Reading Antibody Mutations Against Colicin E3

The target is colicin E3, a bacterial toxin (the sequence may be one domain of it): MTYIPPPATLAAFPRAVPAKRKTRVSGGGLLKRWKDDEFIYEWDTLHGKVEKYSKKGKHLGEFDPDTGKQTKQADSSRSIEP
The starting binder is an antibody Fv, VH and VL, numbered sequentially along each chain: VH: QVQLQQSRAELARPGASVKMSCKASGYTFTDYVIQWVKQRPGQALEWIGYIILGNGNTKNNQKFKDKATLTADKSSSTAYMQLSSLTSDDSAVYYCARYDDSLGYWGQGTTLTVSS VL: DIVLTQSPAILSVTPGDSVSLSCRASQSVWDDLHWYQQRSHESPRLLITYVDESESGIPSRFSGNGSGTDFTLNINSVETEDFGMYFCQQFVDGPFTFGGGTKLEIK
Every structure here, and every rise, fall or standstill in binding, is a computed estimate and not a measurement.

Q: Which direction does the affinity for the target move with VH D31N/D101H? In the starting design, D31 in CDR-H1 packs against target A8, and D101 in CDR-H3 lies against target A19 and K20.

A: Nowhere, by prediction; it stays about put. The modelled pose shifts: N31 pairs backbone to backbone with target Y3, H101 packs on Y3, V25 and G29, and VH Y99 gains contact with P5. New contacts probably just replace old ones. The starting design remains the incumbent.

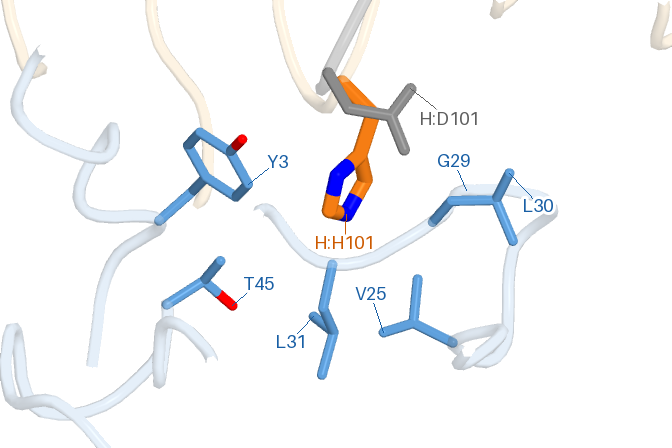
VH D101H near target Y3, V25 and G29, with the old binder laid onto the new pose; old side chain gray, new one orange, target residues blue. Dashes in these pictures mark polar contacts in a single prediction; the text counts only contacts that most of the models share.

Q: Can you tell me, please, whether binding to the target gets worse or better with the VH K59Q/D101G, VL D32E variant? K59 in CDR-H2 forms a salt bridge with target D37, D101 packs on A19 and K20, and D32 in CDR-L1 forms a salt bridge with K35.

A: Much worse, most likely. The model finds no placement it trusts, so there are no new contacts to read. Q59 has no charge to offer D37 and G101 has no side chain, which may both hurt, but the three mutations can't be separated. The incumbent stays.

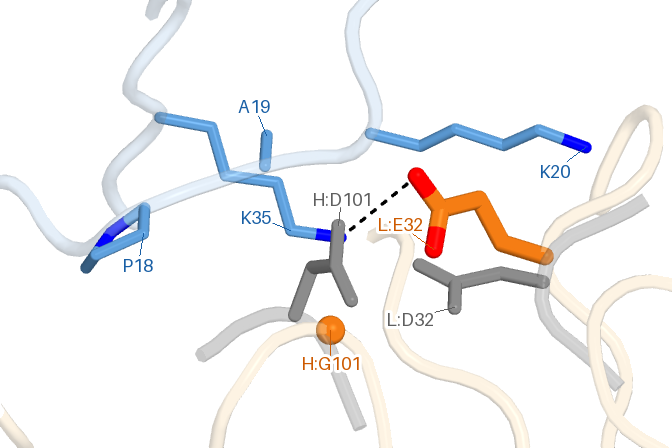
VH D101G and VL D32E, with target A19, K20 and K35.

Q: Is VL F91M expected to be affinity-enhancing or affinity-reducing? F91 sits in CDR-L3, where its backbone hydrogen-bonds to target K35.

A: Expected to be enhancing. M91 keeps the backbone bond to K35, as a backbone contact can when the side chain changes. The pose shifts, and VL W30 now packs on target K56. That extra contact may help, though the link is only an inference. M91 is carried forward in the new incumbent.

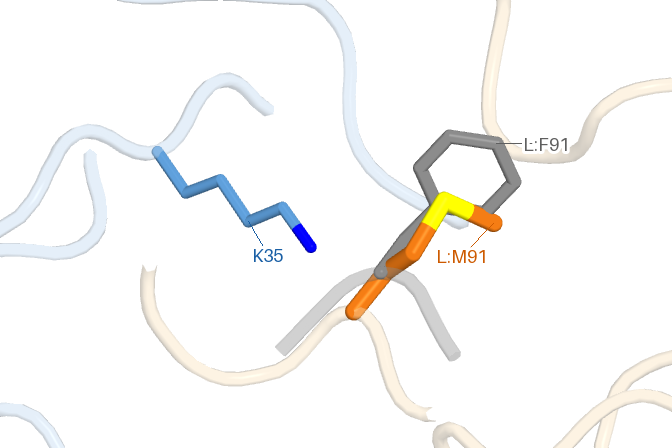
VL F91M beside target K35.

Q: Relative to the incumbent, would VH N55A/Y99F with VL Y50D be expected to raise or lower binding to the target? The side chain of N55 in CDR-H2 hydrogen-bonds to the backbone of target P14. Y99 in CDR-H3 packs on V17 and hydrogen-bonds to the backbone of P18. VL Y50 in CDR-L2 packs on K20.

A: Lower it, most likely, and by a lot. No reliable pose emerges. A55 and F99 both lack the polar group that made the old side-chain hydrogen bond, a plausible part of the loss, but no single mutation can be blamed. The incumbent is unchanged.

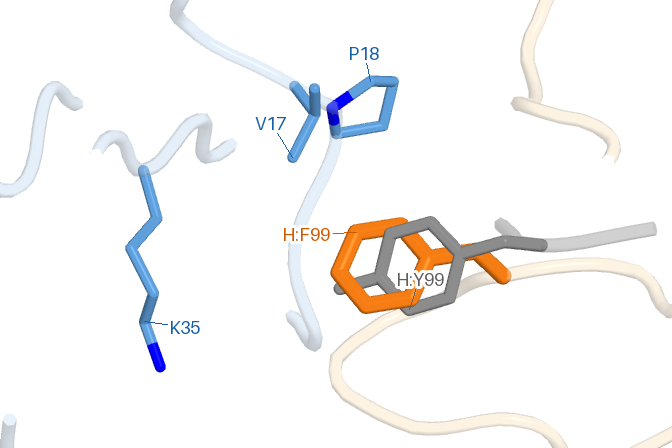
VH Y99F, with target V17, P18 and K35.

Q: Which direction does the affinity for the target move with VH N55Y, made alone? N55 still holds the backbone of target P14 through its side chain.

A: Downward, the model predicts. Yet Y55 gains contacts: it packs on T9, L10, A11 and P14, and hydrogen-bonds to T9 and to the backbone of A11. VH D31 and N57 also pack on A8 and P14. The contacts don't explain the drop; they show only that more touching need not mean tighter predicted binding. N55 stays in the incumbent.

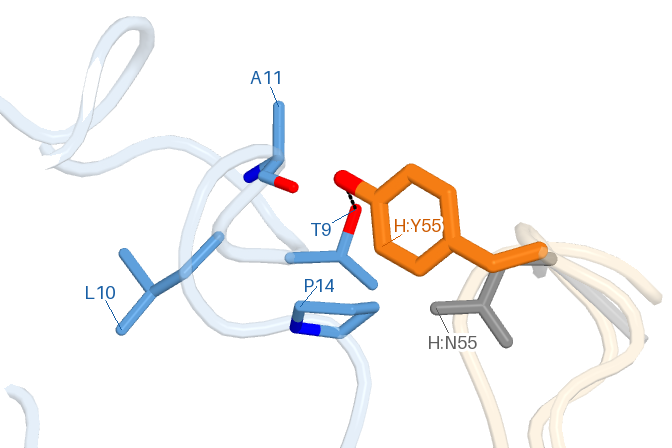
VH N55Y among target T9, L10, A11 and P14.

Q: Can you tell me, please, whether binding to the target gets worse or better with the VH I52L, VL Y50T variant? I52 in CDR-H2 packs on target R15 and V17, and VL Y50 packs on K20.

A: Far worse, most likely. The model offers no dependable pose. T50 is smaller than tyrosine and has no aromatic ring to lay against K20, while leucine differs from isoleucine only in shape. Either mutation could be responsible. Neither is kept.

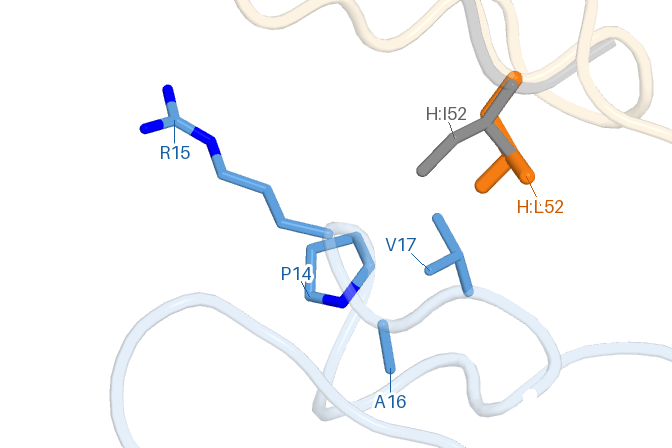
VH I52L near target R15 and V17, with the variant laid onto the earlier design's pose.

Q: Is VH D31F/Y99V expected to be affinity-enhancing or affinity-reducing? D31 now makes only slight contact with target A8, while Y99 packs on V17 and bonds to the backbone of P18.

A: Expected to be strongly reducing. Again there is no pose to trust. V99 is smaller than tyrosine and cannot make its side-chain hydrogen bond, so it may account for much of the loss, though F31 changes at the same time. The incumbent holds.

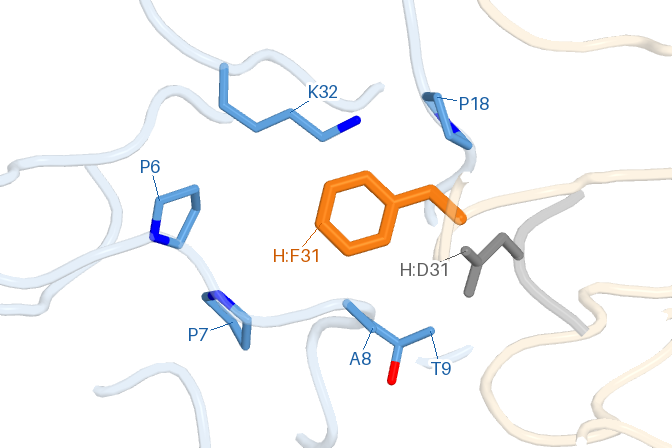
VH D31F, with target P6, P7, A8 and T9.

Q: Relative to the incumbent, would VH Y50F/I52W/N55R be expected to raise or lower binding to the target? All three sit in CDR-H2: Y50 packs on target V17, I52 on R15 and V17, and N55 bonds to the backbone of P14.

A: Lower it sharply, most likely. No confident arrangement is found. One possible reason is charge and bulk: R55 brings a positive charge close to target R15, and W52 is much larger than isoleucine. The variant doesn't separate these effects, and none of its mutations is adopted.

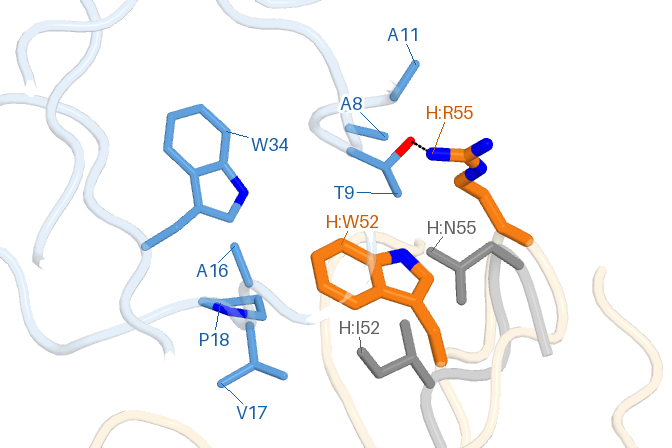
VH I52W and N55R, with target A11, A16, V17 and W34.

Q: Which direction does the affinity for the target move with VH Y99F/D101Y? Y99 packs on target V17 and bonds to the backbone of P18; D101 packs on A19 and K20.

A: Steeply downward, in the predictions. The new pose is too uncertain to read. F99 keeps the ring but loses the hydroxyl, so the missing bond to P18 is a reasonable suspect, while the part played by Y101 is unknown. The incumbent keeps Y99 and D101.

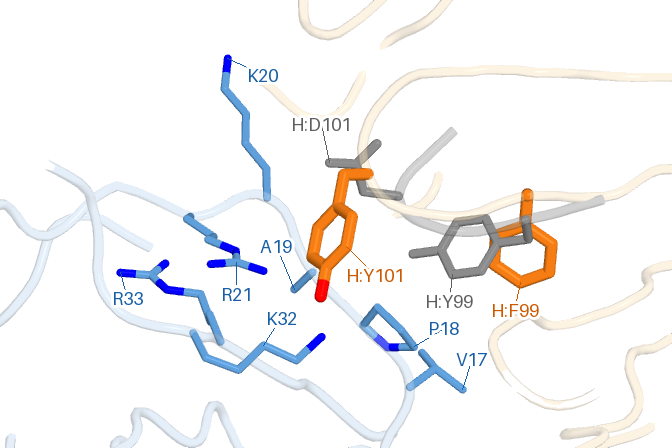
VH D101Y and Y99F near target V17, P18, A19 and K20, with the variant laid onto the earlier design's pose.

Q: Can you tell me, please, whether binding to the target gets worse or better with the VH I52L/N57D, VL E53M variant? I52 packs on target R15 and V17, N57 in CDR-H2 only grazes P14, and E53 in CDR-L2 forms a salt bridge with K20.

A: Much worse, most likely. There is no credible pose. M53 has no charge, so the salt bridge to K20 cannot form, which probably costs something. I52L may contribute too, and the incumbent keeps all three original residues.

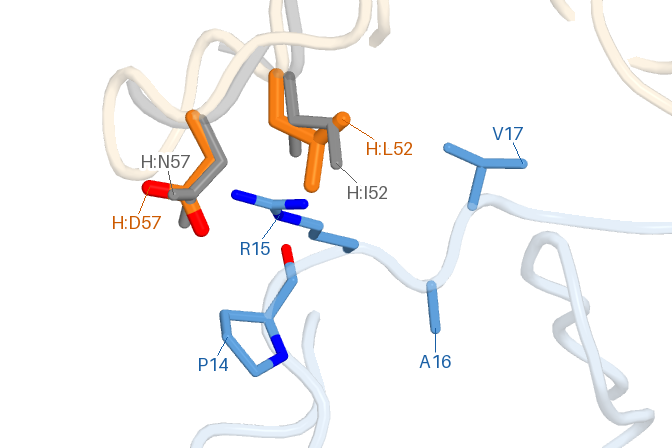
VH I52L and N57D near target P14, R15 and V17, with the variant laid onto the earlier design's pose.

Q: Is VH N57Y/D101Y with VL V92F expected to be affinity-enhancing or affinity-reducing? N57 has only slight contact with target P14, D101 packs on A19 and K20, and V92 in CDR-L3 just reaches K35 and K55.

A: Expected to be enhancing. Y57 packs on target R15, Y101 on P18, A19 and K20, and F92 on K55, with a backbone hydrogen bond there too. VH Y50 loses its packing on V17. Larger aromatic side chains probably cover more of the target, but the gain belongs to the set. All three enter the new incumbent.

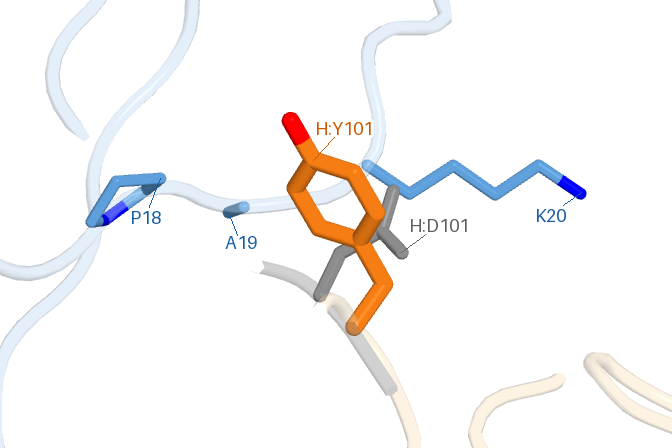
VH D101Y against target P18, A19 and K20.

Q: Relative to the incumbent, would VH Y57H with VL D32W/F92S be expected to raise or lower binding to the target? Y57 packs on target R15, D32 forms a salt bridge with K35, and F92 packs on K55 and bonds to it through its backbone.

A: Lower it greatly, most likely. The model commits to no pose. W32 cannot form the salt bridge to K35, and S92 is too small to replace the phenylalanine packing. Both losses are plausible causes, unseparated here. The incumbent stands.

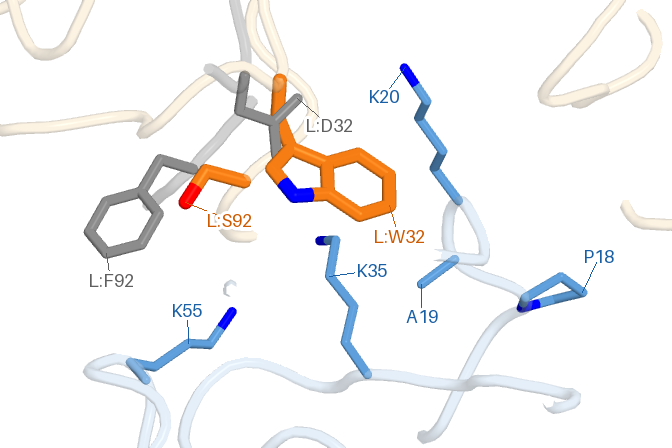
VL D32W and F92S, with target K35 and K55.

Q: Which direction does the affinity for the target move with VH N55I and VL G94A? N55 bonds to the backbone of target P14; G94 in CDR-L3 has no steady target contact.

A: Upward, by prediction. I55 packs on P14 and R15, while A94 still touches nothing steadily. Two contacts disappear: VH I52 on V17 and the K59 salt bridge with D37. Greasy packing by I55 may outweigh them, and it is the likelier source of the gain, though the two mutations come together. Both join the new incumbent.

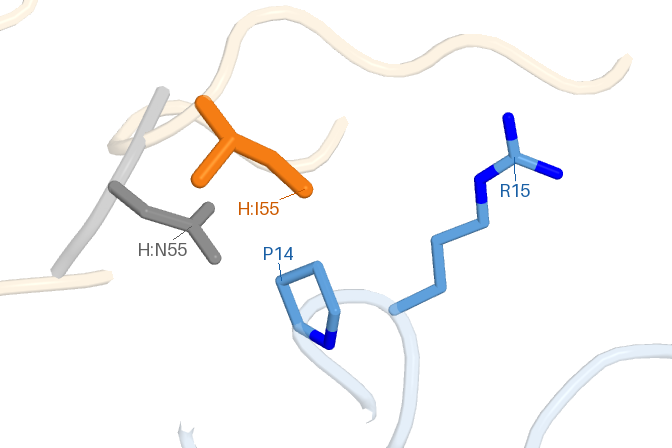
VH N55I against target P14 and R15.

Q: Can you tell me, please, whether binding to the target gets worse or better with the VH Y57T/Y99Q, VL E53N variant? Y57 packs on target R15 and hydrogen-bonds to D37, Y99 packs on V17, and E53 forms a salt bridge with K20.

A: Far worse, most likely. The binder lands in a different pose: T57 has no steady contact, Q99 only brushes Y3, and N53 just reaches R24 and L30. Smaller or uncharged replacements probably cannot hold the original arrangement. The incumbent remains.

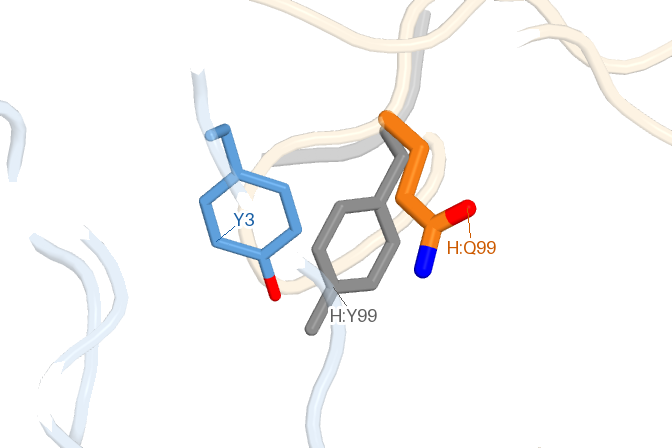
VH Y99Q near target Y3, with the old binder laid onto the new pose.

Q: Is VH Y50H with VL Y50D expected to be affinity-enhancing or affinity-reducing? VH Y50 hydrogen-bonds to target D37, and VL Y50 packs on K20.

A: Expected to be severely reducing. H50 barely meets D37, and D50 still packs on K20. An acid near a lysine looks sensible on charge alone, so the loss may owe more to the weakened D37 contact, but the pair leaves that open. Both tyrosines stay.

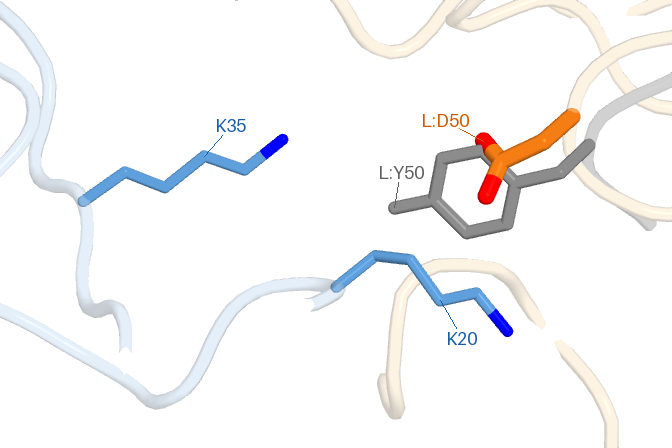
VL Y50D, with target K20 and K35.

Q: Relative to the incumbent, would VH Y99I with VL D31G be expected to raise or lower binding to the target? Y99 packs on target V17. D31 in CDR-L1 forms salt bridges with K20 and K22, although it also sits near the like-charged E81.

A: Lower it drastically, most likely. I99 and G31 have no steady contacts, and VH Y101 loses its packing on P18, A19 and K20. Glycine cannot replace the acid's salt bridges, a likely part of the damage. The incumbent is kept.

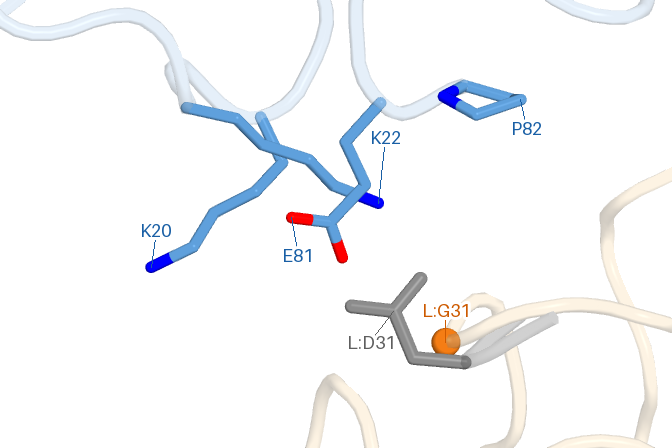
VL D31G, with target K20, K22 and E81.

Q: Which direction does the affinity for the target move with VH Y101F, a single mutation that removes only a hydroxyl? Y101 packs on target P18, A19 and K20.

A: Nowhere much, the model predicts. F101 packs on the same three residues, so the ring probably matters here and the hydroxyl does not. Y101 stays.

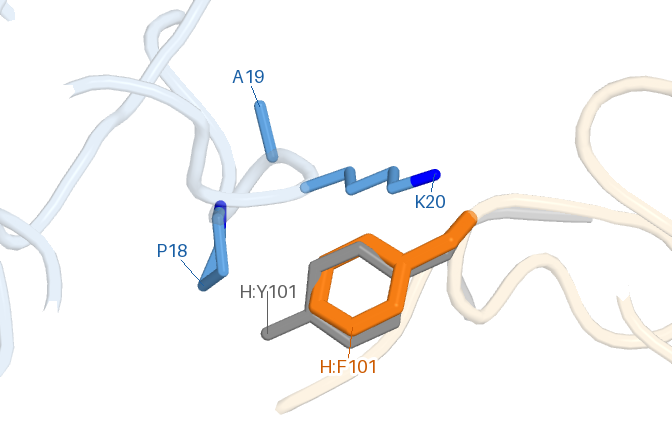
VH Y101F against target P18, A19 and K20.

The overall best is therefore the incumbent with VH N55I/N57Y/D101Y and VL F91M/V92F/G94A, predicted to bind far better than the start: VH: QVQLQQSRAELARPGASVKMSCKASGYTFTDYVIQWVKQRPGQALEWIGYIILGIGYTKNNQKFKDKATLTADKSSSTAYMQLSSLTSDDSAVYYCARYDYSLGYWGQGTTLTVSS VL: DIVLTQSPAILSVTPGDSVSLSCRASQSVWDDLHWYQQRSHESPRLLITYVDESESGIPSRFSGNGSGTDFTLNINSVETEDFGMYFCQQMFDAPFTFGGGTKLEIK

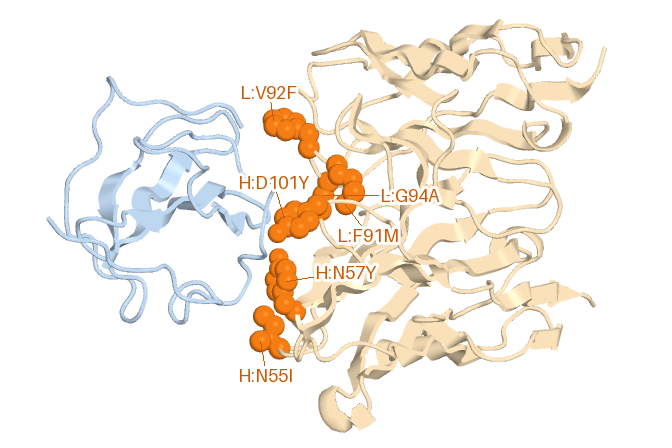
The whole final complex, target pale blue and binder pale orange, with the side chains that differ from the start as orange spheres.

What does this target want from a binder? On VH, the predictions favor an aromatic residue at 101 over P18, A19 and K20, where Y and F do equally well. They favor Y99 against V17: F, V, Q and I all appear in losing variants, though never alone. At 55, isoleucine over P14 and R15 looks good, while tyrosine alone loses. Y57, which meets R15 and D37, arrives in a winning set, and sets that replace it lose. Keeping I52 and VH Y50 also looks prudent.

On VL, the target's lysines favor acids: D31 for K20 and K22, D32 for K35, and E53 for K20. Y50 against K20 and F92 against K55 look worth keeping, and M91 is the one VL mutation that improves the prediction by itself.

What the predictions advise against is removing those acids, shrinking the aromatic contacts, or judging a mutation by its number of contacts. Most losses come from combined mutations, so the blame at any one position remains provisional.